User: What surface does this minibinder cover on its target, a bacterial thioredoxin domain-containing protein?

Target: MKIRNFLFVPLMAFALSSCGGGGSSIAEESFVSGNGSVSYIKPSDRIAAPALSGMTLSGKNYTFNVGQVAVVNVWASWCAPCRAEAPTLAALSEKYTDVAFMGILTRDNPVNAEAFARRFALPYPTLIDDSVLIGFRKSLPANAIPSTVLIDKRGDVAARISGEVTFASLSELIEKVSAE

Starting binder: QDFSPRGYRALLYLIREVKKRGITDDEELERFVREEIYEAAPDEPEDDIEDLIDFALNLIREFKAA

The predicted pose of the binder on its target:
Amino acid sequence: MKIRNFLFVPLMAFALSSCGGGGSSIAEESFVSGNGSVSYIKPSDRIAAPALSGMTLSGKNYTFNVGQVAVVNVWASWCAPCRAEAPTLAALSEKYTDVAFMGILTRDNPVNAEAFARRFALPYPTLIDDSVLIGFRKSLPANAIPSTVLIDKRGDVAARISGEVTFASLSELIEKVSAE
Amino acid sequence: QDFSPRGYRALLYLIREVKKRGITDDEELERFVREEIYEAAPDEPEDDIEDLIDFALNLIREFKAA
């Protein structure tokens, strides 16, 4: 086992700070932080998530059924910040067992991505066909990865995180959305 | 952070064990995490092992506090 490129660097002022400062063209009335990485969408402004089903990296089919809060992570195995957040997402999935965690693979070779999912012991399924992303349009407008979307109990997109998640930020959003 | 596959599996194992055992004492936690990571990766450079331990402890402390 080799531990490389792991710098538990104090991440202060890293490029992890997004310079998102985005405009107000998004359909939600959420605040975009100075980092531009986190958007909460109030219930009245939410748009339905697309159907989330299909073949996964394990070779099994998966279908998400509306009624649970869900965390949807869009990733690729070649994406360094996607790899960096994987342990945090796994830990959150172990903490919030009543939340459906899932991935959507994008712009990647499924063989390489399967090897990554095995190596990182990802404890949740990943859909291999990224055509489902089209249905997210305004709620997941960029091809930038990693991206994380929360789906509420009604099947609507409740929050978005652009870029690398932190335990605290995603935990807070999960609890807020779950309590609604 | 680009950990080896064995390092990541150790992190997931540790989270599950801390949850299962109900480890609440911080000194006990550090000892447990340190022992398990050194056992899982005996041939890795000490600096790499210590970095993984620090990462694991920070993540597990966040897991417990939330």

Model: It covers a mostly helical surface, where the target's nonpolar P87, A91, F120 and F167 lie among charged R83, E94, K95 and R119, and it also touches the target's N-terminal stretch. Binder helices 1 and 3 supply most contacts. All structures and outcomes here are computed rather than measured, so they may be mistaken.

User: What does the first step, E44D with F63Y, do?

Model: Loop residue E44 hydrogen-bonds to the backbone of target M1, K2 and I3, while F63 in helix 3 rests against target A91, E94, K95 and F167. The ranking hardly moves, so the baseline, the best design so far, stays. The pose shifts and D44 loses its contacts, while Y63 keeps the same partners, suggesting either aromatic ring fits.

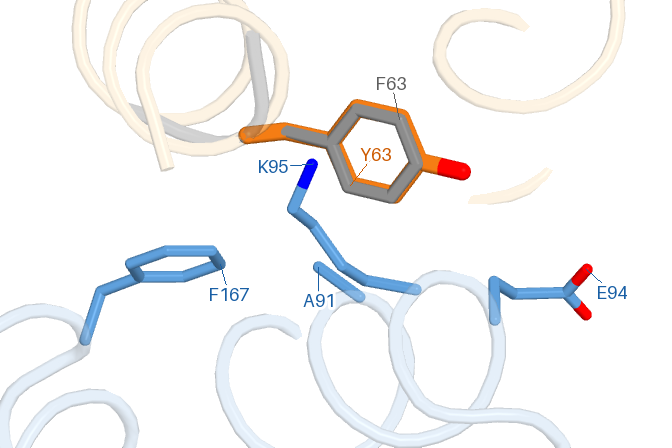
F63Y beside target A91, E94, K95 and F167, with the old side chain gray, the new orange and the target's residues blue. The close-ups each come from a single predicted structure, whose polar contacts are dashed; some don't hold up in repeat predictions, and the text doesn't count them.

User: And R16L with E62Q?

Model: R16 in helix 1 forms a salt bridge with target E94; E62 in helix 3 touches target F167. The pair ranks lower and is dropped. No reliable pose emerges. Losing the bridge may matter, but neither mutation is tested alone.

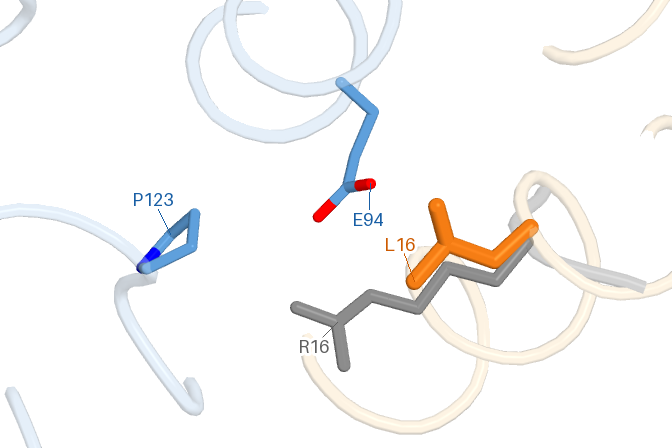
R16L overlaid on the earlier pose, near target E94 and P123.

User: What about reversing a charge with R6E?

Model: R6 in helix 1 touches target M1. The variant ranks about level, leaving the baseline unchanged. The pose shifts and E6 has no steady partner, so that contact seems dispensable.

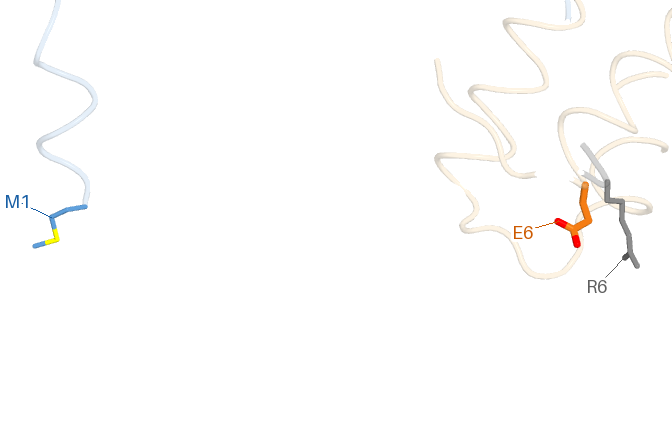
R6E near target M1.

User: How do L29I and K64L fare?

Model: Neither L29 in helix 2 nor K64 in helix 3 steadily touches the target. Together they rank higher, and both enter the baseline. The pose shifts, but both remain off the interface, so contacts don't explain the gain.

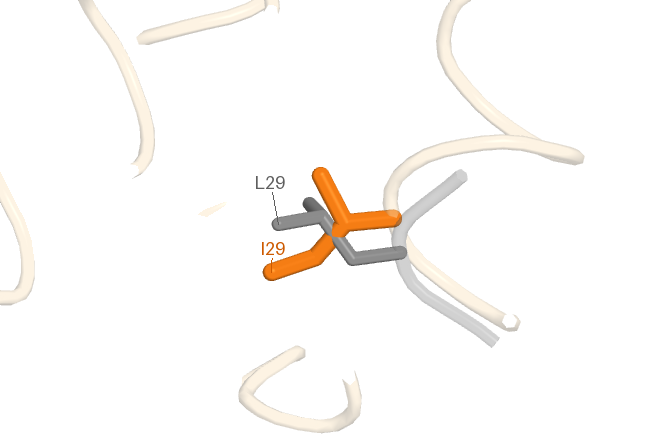
L29I, with no target residue close enough to draw.

User: What happens with E62D?

Model: E62 lies against target F167. Shortening it leaves the rank about the same, and E62 stays. D62 still reaches F167, suggesting some latitude in length, and binder R9 gains a hydrogen bond to target R119's backbone.

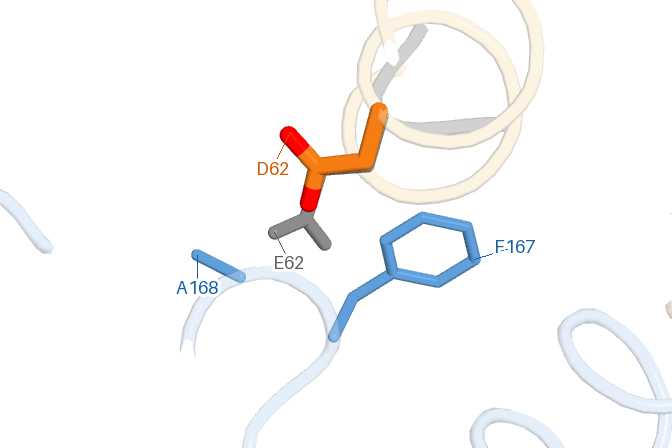
E62D beside target F167 and A168.

User: And I15L with K19R?

Model: In helix 1, I15 contacts target A91 and E94, and K19 hydrogen-bonds to that glutamate's backbone. This step ranks far higher and becomes the baseline. L15 keeps A91, and R19 keeps the hydrogen bond. Binder F3's backbone now bonds to target R119, and binder L12 reaches target A90, although some contacts with target R83 and P87 disappear. Leucine's shape and arginine's reach may seat the helix better; this step cannot separate them.

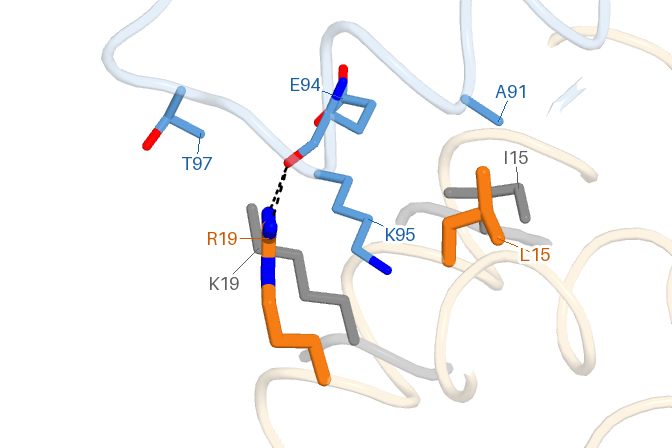
I15L and K19R near target A91, E94, K95 and T97.

User: What do E62M and A66Y do?

Model: E62 touches target F167, while the binder's terminal A66 currently has no steady partner. The result ranks lower and is set aside. Both new side chains reach target F167 and A168, and Y66 also contacts target K95, S171 and E172. The pose shifts, so the added contacts may come at the expense of fit elsewhere.

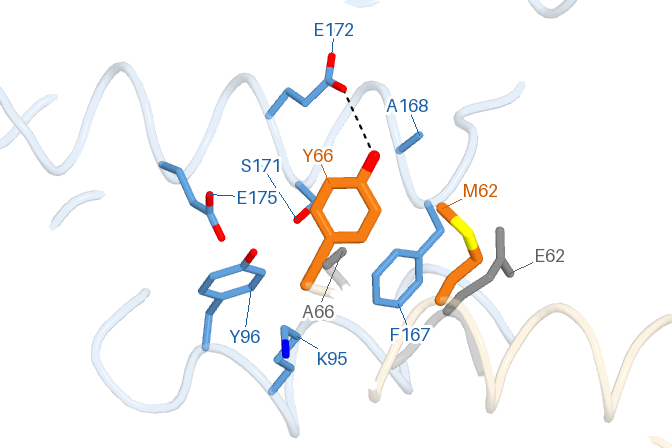
E62M and A66Y near target K95, F167, A168, S171 and E172.

User: How about E36R?

Model: E36 in helix 2 makes no lasting target contact. The mutation ranks higher and is kept. R36 makes none either, but the pose shifts: binder D2 regains its salt bridge with target R83, and binder P5 and Y8 meet target F116 and R83, respectively. Binder F3 and R19 lose their hydrogen bonds. An indirect effect of charge is plausible.

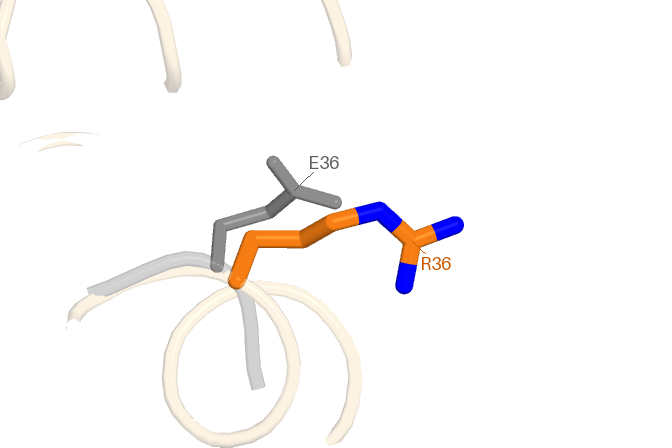
E36R with the old binder overlaid on the new pose and no target residue close enough to draw.

User: What follows from F63N with A66D?

Model: F63 sits against target A91, K95 and F167, and A66 now touches the latter two. The design ranks far lower, so neither is retained. Its pose is uncertain. Replacing a ring and a methyl group with polar groups probably undermines nonpolar packing.

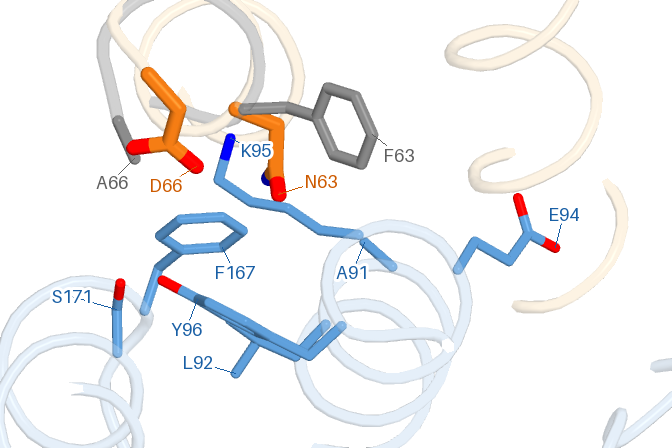
F63N and A66D overlaid on the earlier pose, near target A91, K95 and F167.

User: And R9Y with A66E?

Model: R9 in helix 1 hydrogen-bonds to target R119's backbone and touches target F120 and A121; A66 meets target K95 and F167. Ranking far lower, this pair is discarded. It cannot be placed reliably. Either losing arginine's hydrogen bond or adding charge beside F167 could be responsible.

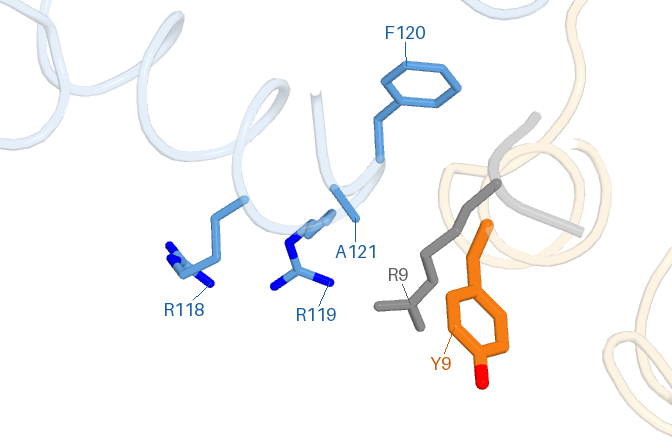
R9Y overlaid on the earlier pose, near target R118, R119, F120 and A121.

User: What about L12Y with L59F?

Model: L12 in helix 1 nestles among target P87, A90, A91 and F120, and L59 in helix 3 shares P87 and A91. This combination ranks far lower, and both leucines stay. There is no dependable pose, but the larger rings may crowd this patch.

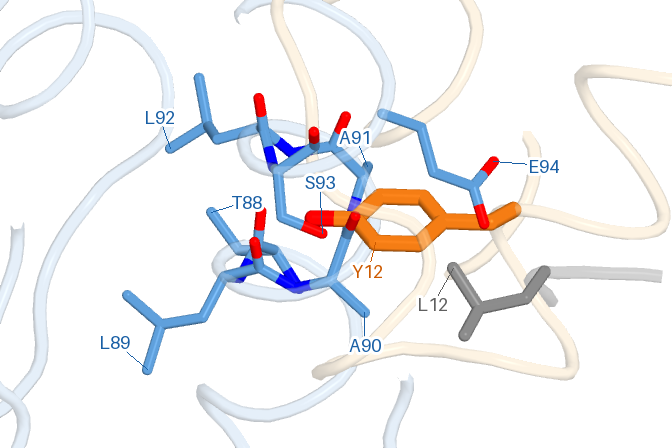
L12Y overlaid on the earlier pose, near target A90, A91 and E94.

User: What does F55A do?

Model: F55 in helix 3 leans on target P87. Alanine ranks higher and joins the baseline. A55 has no steady target contact, so new contacts don't explain the gain. Perhaps removing bulk lets the neighbors settle more comfortably.

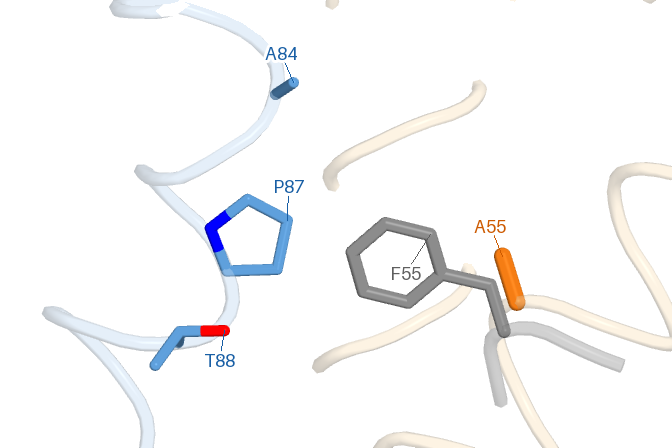
F55A near target A84, P87 and T88.

User: And F63M?

Model: F63 still spans target A91, K95 and F167. With methionine the design ranks far lower, so phenylalanine remains. No trustworthy pose results. Since tyrosine is tolerated in the first step, a flat ring seems to matter beyond being nonpolar.

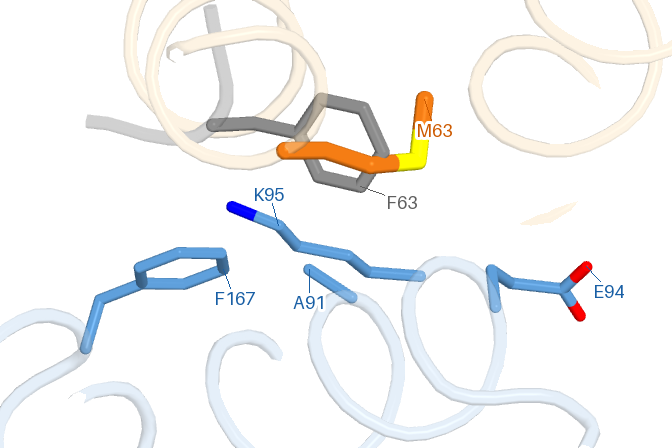
F63M near target A91, E94, K95 and F167.

User: How does L12F compare?

Model: L12 contacts target A90, A91 and F120. The mutation ranks far lower and is rejected. F12 keeps A90 but trades the others for target E94 and P123. A ring apparently fits poorly in leucine's place, consistent with the L12Y pair.

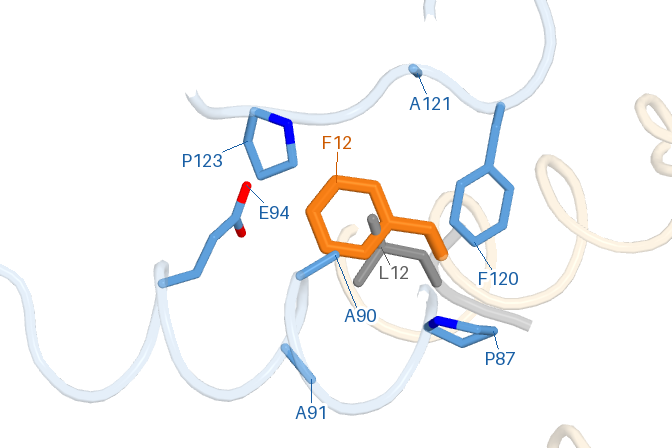
L12F among target A90, A91, E94, F120 and P123.

User: What about the reversal L15I?

Model: L15 rests on target A91. Restoring isoleucine ranks far lower, so L15 stays. The pose becomes uncertain. These side chains are isomers, which points to shape: isoleucine branches nearer the backbone and may suit this helical contact less well.

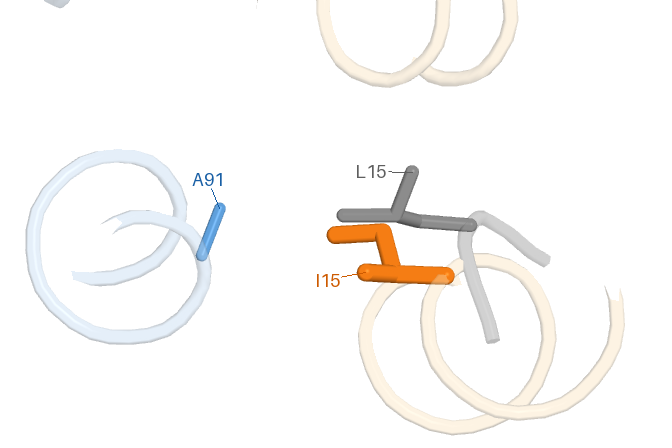
L15I beside target A91.

User: And the reversal R19K?

Model: R19 now forms a salt bridge with target E94. Lysine ranks lower, and arginine is retained. K19 only grazes E94, and binder F63 loses target A91. Arginine's longer reach and broader charged group probably hold the bridge better.

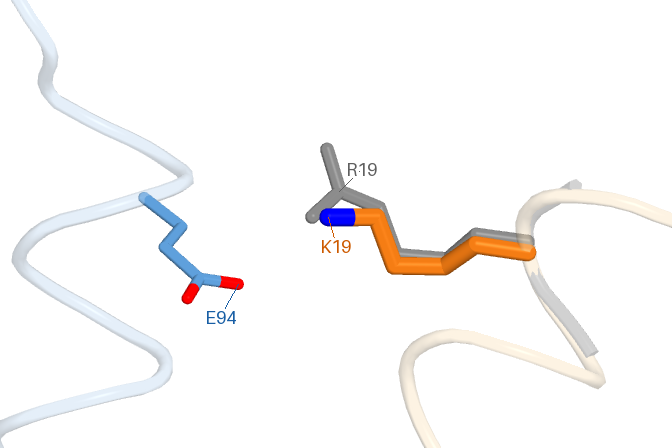
R19K beside target E94.

User: Which design is best overall, and what does this target want?

Model: The best carries I15L, K19R, L29I, E36R, F55A and K64L. It ranks far higher than the start, with a confidently predicted interface.

Final binder: QDFSPRGYRALLYLLREVRKRGITDDEEIERFVRERIYEAAPDEPEDDIEDLIDAALNLIREFLAA

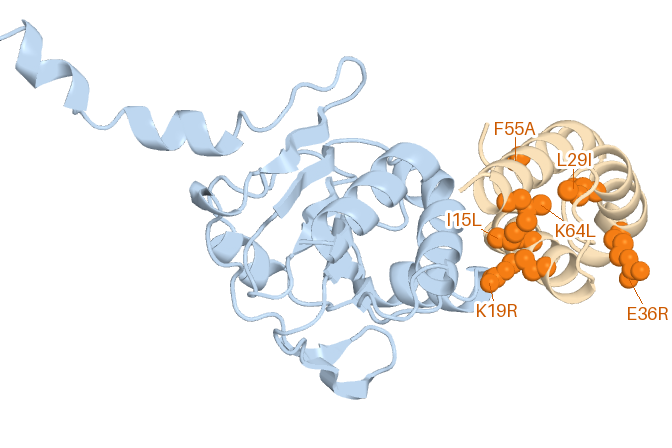
The final complex, with the target pale blue, the binder pale orange and side chains that differ from the start as orange spheres.

The predictions favor leucines at binder positions 12 and 15 over target A91, an aromatic ring at 63 against target K95 and F167, and arginine at 19 facing target E94. Paired mutations give weaker support for binder R16 beside that glutamate, R9 against target F120 and A121, and a small alanine at 66. Binder Y8 on target P87 and F120, and binder D2 bridging to target R83, belong to the modelled interface but remain untested.

The predictions also prefer alanine to phenylalanine at binder position 55. They argue against rings at 12, isoleucine at 15, lysine at 19 and removing the ring at 63, and, more tentatively, against bulky or acidic residues at 66.